# Nanobody variants against an anti-sigma factor antagonist

The target was an anti-sigma factor antagonist from Gammaproteobacteria.

Target sequence: MSLEISVIQQSDEALGLKLDGSVDSDTAPELEAMLDDMVHPSVTYLALNMSGVSFISSAGLRVVFKMLKQMKARDGQLMVTEMNPGVEKVFEVVKLMPDLSVFGSSEEMDEYLTSLQKQQNS

Starting nanobody, numbered sequentially rather than by an antibody scheme: ELQLVESGGGLVQAGGSLTVSCAASGFTSGHHFDHWSRQAPGKERELVATIYSNGRTKYADTVKGRFTISRDNAKNTLYLQMNSLKPEDTAMYYCARIVIGSIVRRYWGQGTQVTVSG

Co-folded model of the target and the binder:
């Protein structure tokens, strides 16, 4: 296995993950299973720090499309940050970019996620 | 020590049934889900059945309707009941536990061989 996953932030409405490695035919099925387990019905915001993602295959893209569709159906967002140029190009070619919330840095994305939780409480 | 130990593999004729087991030891009762995967010689590993933390299950299309994943929490044991076996089901079968904390940790068993003849 060449994909490691860290939980950055987790609340009732938001899940933030950091992905390290390759999202390919070997790793995508397990990533999908993990997301299926962690993204319960209340989650409307899914954030991915992709700074460690070296490669994404068609199998990986199907998982991303699945998650995007899920978040849109819930009036939420799939947020990404720190894509390398190769991964970003792939997302552009397959027309994912217009539907994503892309942040310039992981710090901006983390701050946004934190602000969503504070708005819920205030 | 955290361990997953598979057992119950063997030789079975096409059309037959077999149950493989996975004994988990040393794990706490925290958030996790489990799956069975298989790998045939010269092929990539295939995730065949998943049982999620809430008890829902999911199957690969190649085994749907023939295989059943289950878990006995009192015995800390995962099962895969395989029915209507085909030669194409011949593989090394691995159980896995995915423990969800601040870092997602994967634990694998060493596997049990299932061979379907005929």
């Amino acid at each position: 296995m060449s994909l490691e996953i860290s939980v950055i932030q987790q609340s009732d409405e938001a899940l933030g993950l950091k992905l390290d490695g390759s999202v390919d035919s070997d790793t995508a099925p397990e990533l999908e299973a993990m997301l299926d387990d962690m993204v319960h019905p209340s989650v409307t915001y899914l954030a991915l720090n992709m700074s460690g993602v070296s490669f994404i295959s068609s199998a990986g893209l199907r998982v991303v499309f699945k998650m995007l569709k899920q978040m849109k159906a819930r009036d939420g967002q799939l947020m990404v940050t720190e894509m390398n140029p190769g991964v970003e190009k792939v997302f552009e070619v397959v027309k994912l970019m217009p539907d994503l919330s892309v942040f310039g840095s992981s710090e901006e994305m983390d701050e946004y996620l934190t602000s969503l939780q504070k708005q819920q409480n205030s | 020590e955290l361990q997953l130990v598979e057992s119950g593999g063997g030789l079975v004729q096409a059309g037959g049934s077999l149950t493989v087991s996975c004994a988990a030891s040393g794990f706490t009762s925290g958030h996790h889900f489990d799956h069975w995967s298989r790998q045939a010689p010269g092929k990539e590993r295939e995730l065949v059945a998943t049982i999620y933390s809430n008890g829902r299950t999911k199957y690969a299309d190649t085994v749907k309707g023939r295989f059943t994943i289950s878990r006995d929490n009192a015995k800390n044991t995962l099962y895969l009941q395989m029915n209507s076996l085909k030669p194409e089901d011949t593989a090394m079968y691995y159980c896995a536990r995915i423990v969800i904390g601040s870092i997602v940790r994967r634990y694998w068993g060493q596997g049990t061989q299932v061979t379907v003849s005929g």

All structures, and all judgments of whether a mutation helped, harmed or preserved binding, were computed rather than measured.

## 1. G101->F

The first candidate carried G101->F in the binder's CDR3 and ranked worse than the starting design. G101 had only grazed target V7, and the mutant could not be placed reliably on the target. So faint a contact did not explain the result, although the loop may have needed glycine's backbone flexibility.

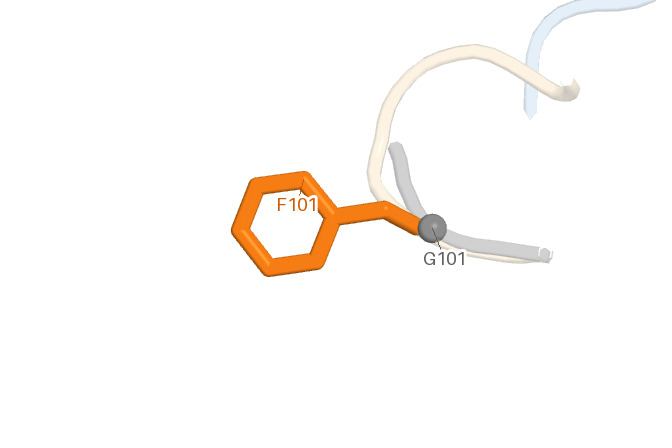
G101->F is shown with the old side chain gray and the new one orange; target residues, blue in close-ups, are here too distant to be drawn. Here and below, any dashes link polar atoms that lie close in one sampled model; the discussion ignores those that don't recur across predictions.

## 2. R56->S and S102->D

Pairing R56->S in CDR2 with S102->D in CDR3 weakened predicted binding. Binder R56 had hydrogen-bonded to the backbone of target D36, while S102 had formed a backbone-to-backbone hydrogen bond with target V7. The new contacts were uncertain. Serine may have been too short to reach D36, or aspartate unwelcome on an acidic surface, but the two effects could not be separated.

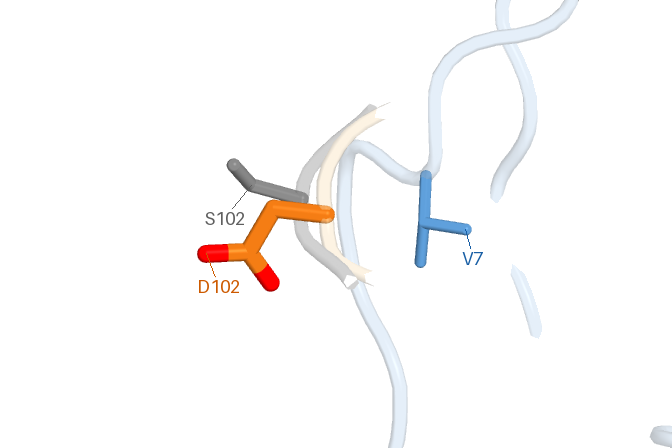
Binder mutation S102->D is shown beside target V7.

## 3. Y52->H

With Y52->H in CDR2, the nanobody was less likely to bind, by the model. Y52 had rested against A33, D36 and D37 of a target helix and hydrogen-bonded to D36. No dependable arrangement emerged for histidine, whose smaller, more polar ring perhaps made a poorer cover for this patch.

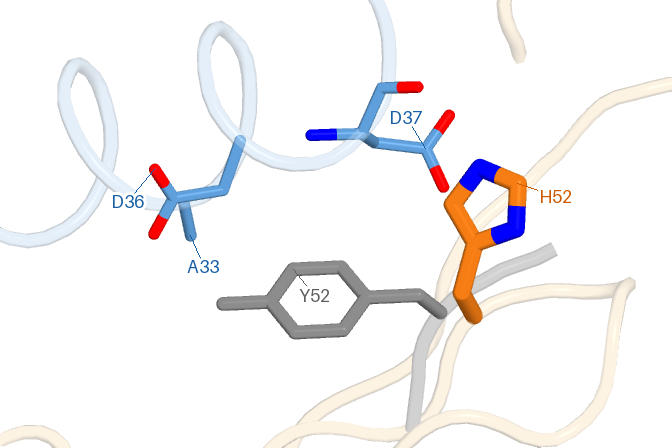
Y52->H is overlaid on the earlier design's pose, with target A33, D36 and D37.

## 4. V104->F and R106->V

Two CDR3 mutations, V104->F and R106->V, together made the modelled interface deteriorate. Binder V104 had paired its backbone with that of target I5 and nestled against I5 and M34. Binder R106 had lain against target E30 and formed a salt bridge with it.

Neither replacement could be located with confidence. Valine cannot form a salt bridge, and phenylalanine may have crowded a space suited to a smaller residue, so either could have been responsible.

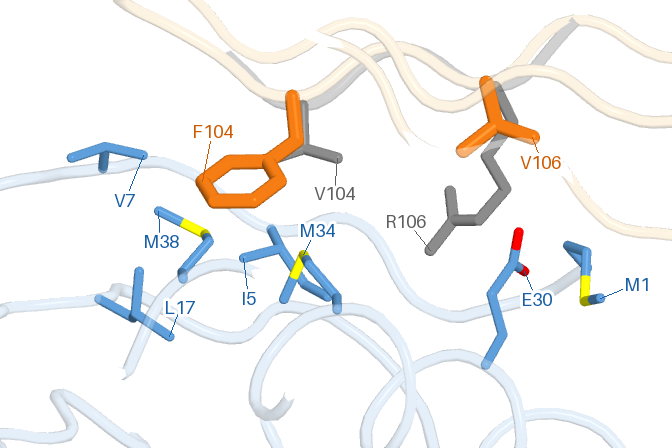
V104->F and R106->V are overlaid on the earlier design's pose, with target M1, I5, V7, L17, E30, M34 and M38.

## 5. I103->S

The modelled interaction got weaker with I103->S in CDR3. I103 had only brushed E4, I5 and S6 of a target strand, and the mutant's binding geometry was unresolved. These light contacts offered little explanation. One possibility was that isoleucine, which favors extended backbones, helped align its neighbors with that strand.

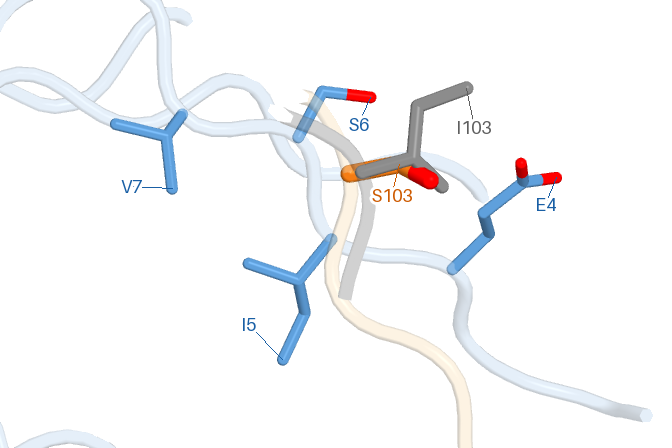
I103->S is shown with target E4, I5, S6 and V7.

## 6. R106->K

The candidate bearing R106->K in CDR3 ranked worse than the starting design. Arginine had supplied both packing and a salt bridge at target E30, whereas the lysine variant had no trustworthy placement. Since both residues are positive, charge alone was apparently insufficient. Arginine's longer reach and flat guanidinium group, able to donate several hydrogen bonds, may have mattered.

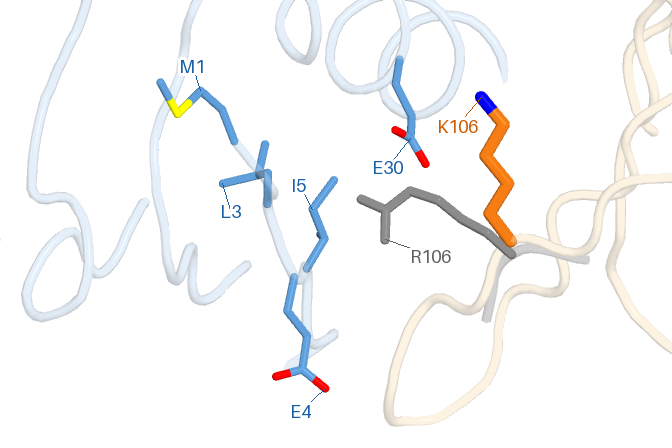
R106->K is shown with target M1, L3, E4, I5 and E30.

## 7. H35->Y and R106->Y

When H35->Y in CDR1 accompanied R106->Y in CDR3, predicted binding was weaker. Both original residues had met target E30, H35 only marginally and R106 through packing and a salt bridge. Where the tyrosines would sit was unclear. Loss of the charge pair was a plausible cause, though added bulk at binder position 35 could also have contributed.

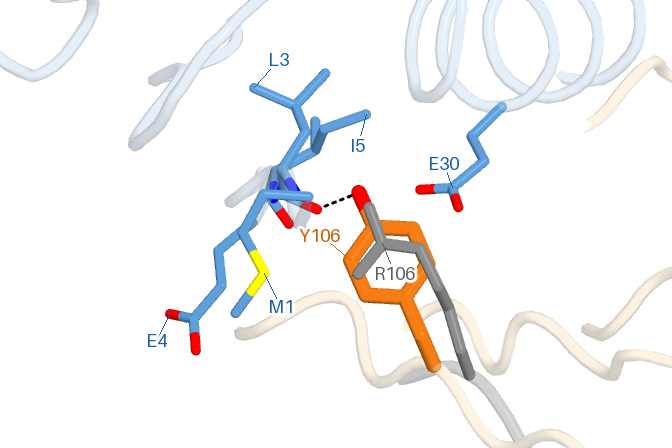
R106->Y appears alongside target M1, L3, E4, I5 and E30.

## 8. Y52->L

With Y52->L in CDR2, the modelled interface improved, and this candidate replaced the starting design as the current lead. Leucine kept the packing against target D36 and D37 while giving up tyrosine's contact with A33 and its hydrogen bond to D36. That bond was evidently dispensable. Taken with the histidine result, this suggested that compact, nonpolar packing suited the position better than a polar ring.

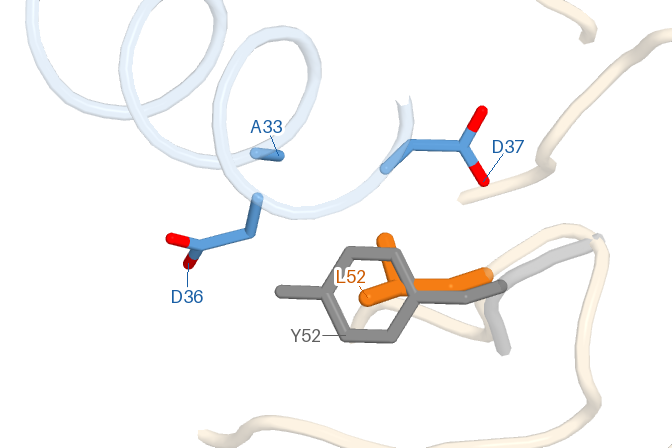
Y52->L is shown with target A33, D36 and D37.

## 9. S53->D

Introducing S53->D into CDR2 left the nanobody far less likely to bind, by the model, than the current lead. S53 had hydrogen-bonded to target D37 through both backbone and side chain. The mutant found no convincing position. Aspartate probably put a negative charge against D37 where a hydroxyl had been its partner.

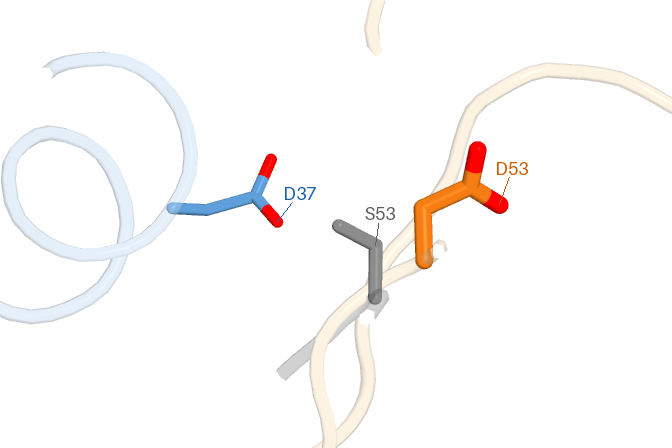
S53->D is shown next to target D37.

## 10. N54->D and S102->I

The combination of N54->D in CDR2 and S102->I in CDR3 strengthened the modelled interaction, and both mutations joined L52 in the current lead. Binder residue 54 only skimmed target D37 before and after, and I102 retained the backbone hydrogen bond to target V7. Nearby, binder I100 gained packing against target M34. Isoleucine may have steadied an extended CDR3, but the gain could not be assigned to either mutation alone.

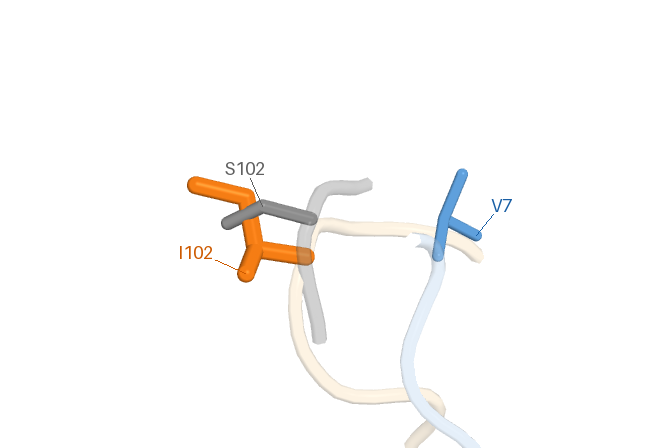
S102->I is shown beside target V7.

## 11. F33->W and I102->V

A candidate with F33->W in CDR1 and I102->V in CDR3 ranked worse than the current lead. Tryptophan kept phenylalanine's contacts with target A33, M34 and D37 and also reached E30. However, V102 lost the backbone bond to target V7, making only glancing contact with S6 and V7, and binder framework residue E44 lost its hydrogen bond to target S25. The larger ring might have shifted the nanobody, although the valine could equally have been at fault.

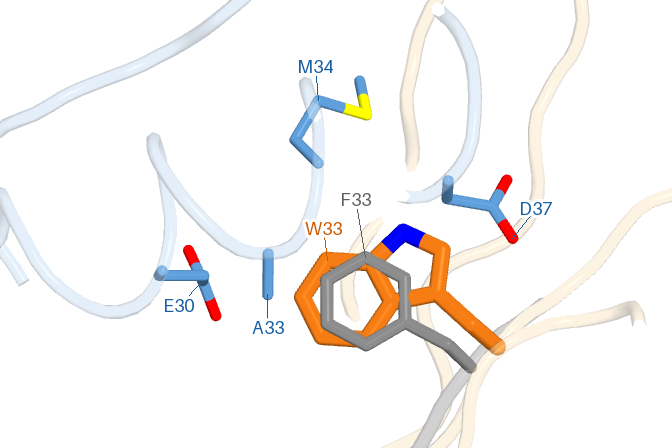
F33->W is shown with target E30, A33, M34 and D37.

## 12. I102->H and R106->Y

After I102->H and R106->Y in CDR3, predicted binding was much weaker. In the current lead, I102 bonded to the backbone of target V7, while R106 hydrogen-bonded to the backbone of target L3 besides engaging E30. No reliable contacts could be assigned to the mutant. Removing arginine was a likely cause, but this pair did not isolate it.

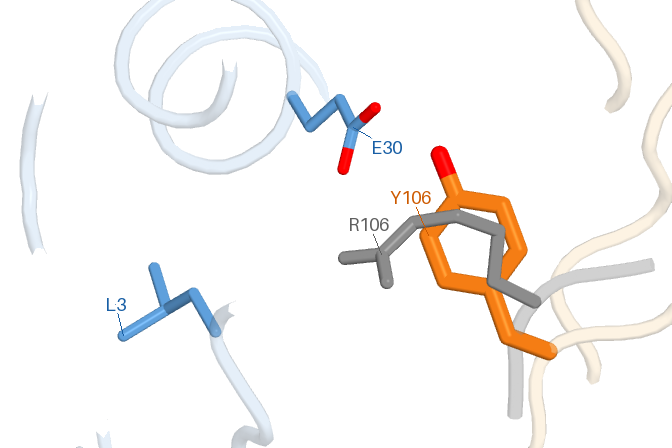
R106->Y is shown with target L3 and E30.

## 13. S53->V and V104->T

With S53->V in CDR2 and V104->T in CDR3, the modelled interface deteriorated sharply. Binder S53 had hydrogen-bonded to target D37, and V104 had met target I5 through backbone pairing and packing. The new complex was too uncertain to interpret. One mutation removed a hydroxyl from a polar contact and the other added one to a nonpolar contact, so either might have been costly.

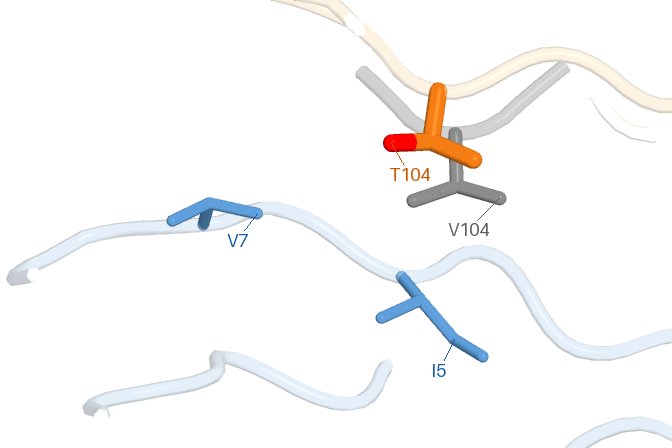
V104->T is overlaid on the earlier design's pose, with target I5 and V7.

## 14. R106->Y

On its own, R106->Y in CDR3 ranked far worse than the current lead. Arginine's links to target E30 and the L3 backbone gave way to an ill-defined complex. This mutation was therefore sufficient for a large predicted loss, presumably because a neutral ring could not replace the charge and hydrogen bonding of arginine. Whether its earlier partners, H35->Y and I102->H, were harmless remained unknown.

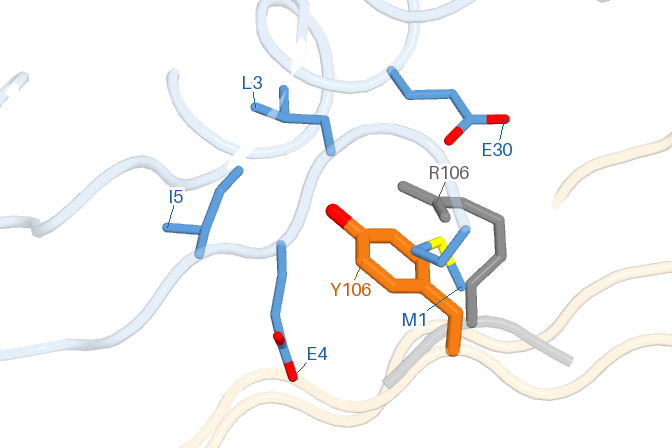
R106->Y is drawn among target M1, L3, E4, I5 and E30.

## 15. I102->K

The CDR3 mutation I102->K made the nanobody more likely to bind, by the model, and was carried into the current lead. The backbone hydrogen bond to target V7 persisted, while binder K58 lost its salt bridge to target E32. These contacts did not account for the gain. Lysine may have complemented the generally acidic site, although it formed no salt bridge of its own.

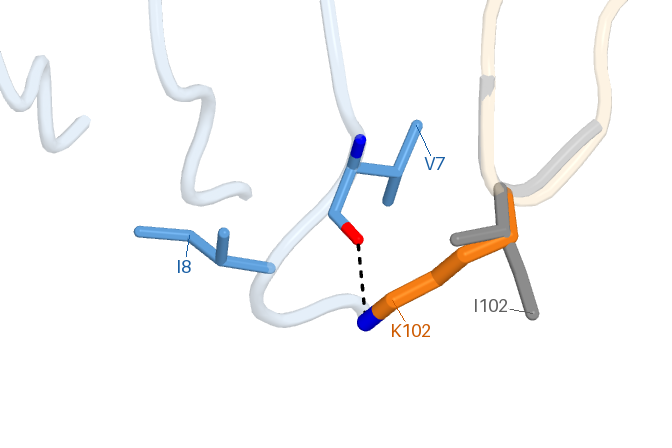
I102->K is shown with target V7 and I8.

## 16. R56->Y

Following R56->Y in CDR2, the modelled interaction got much weaker. Arginine had hydrogen-bonded to the backbone of target D36, whereas tyrosine made no consistent contact with the target. Binder R106 also lost its bond to the backbone of target L3, suggesting that releasing one edge of the interface disturbed another.

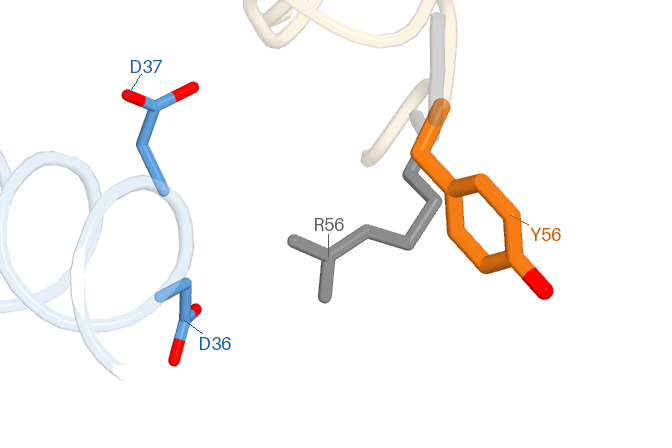
R56->Y is shown with target D36 and D37.

## 17. F33->G and K102->P

Combining F33->G in CDR1 with K102->P in CDR3 gave far weaker predicted binding. Binder F33 had covered target A33, M34 and D37, and K102 had paired with the backbone of target V7. The mutant had no credible bound arrangement. Glycine removes the packing side chain, and proline lacks the amide hydrogen used in strand pairing, so both were plausible causes.

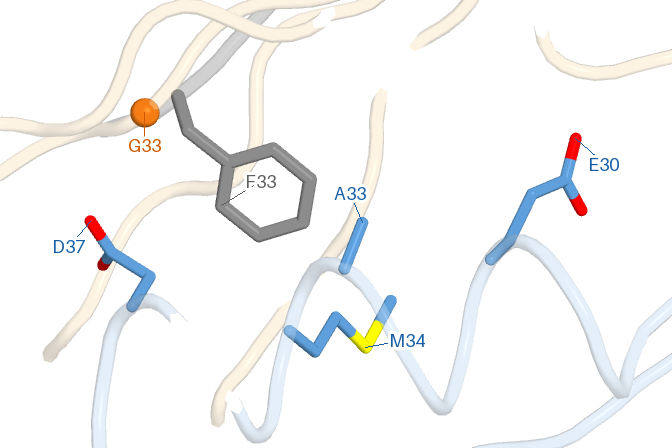
F33->G is shown with target E30, A33, M34 and D37.

## What the predictions favored

Candidate 15 was the best overall, differing from the start by Y52->L, N54->D and S102->K. It ranked far better than the starting design, although its interface was predicted with only moderate confidence.

Final sequence: ELQLVESGGGLVQAGGSLTVSCAASGFTSGHHFDHWSRQAPGKERELVATILSDGRTKYADTVKGRFTISRDNAKNTLYLQMNSLKPEDTAMYYCARIVIGKIVRRYWGQGTQVTVSG

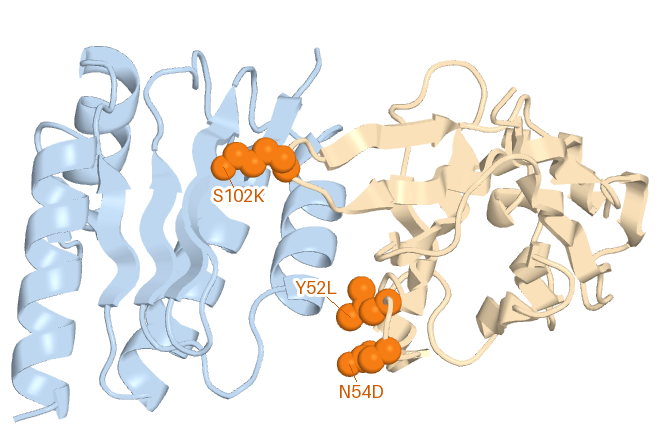
The final complex is shown with the target pale blue, the binder pale orange and the side chains that differ from the start as orange spheres.

Along the target helix, the predictions favored nonpolar packing bordered by hydrogen-bond donors and positive charges. Binder F33, L47, L52, I98 and I100 supplied the packing, with leucine preferred to tyrosine or histidine at 52. Target D37 was met by binder H31 and the small hydroxyl of S53, target D36 by binder R56 and K58, and target E30 by binder H35 and R106. Along the target strand, they favored backbone pairing through binder positions 102 and 104, with lysine at 102, isoleucine at 103, a compact valine at 104 and glycine just before them at 101.

The predictions argued against replacing binder R106, even with lysine, and against aspartate at 53, tyrosine at 56, phenylalanine at 101 or serine at 103. Acidic residues were not excluded everywhere, since D54 was retained. On the less direct evidence of paired mutations, they also disfavored resizing F33, making V104 bulky or polar, and placing proline at 102.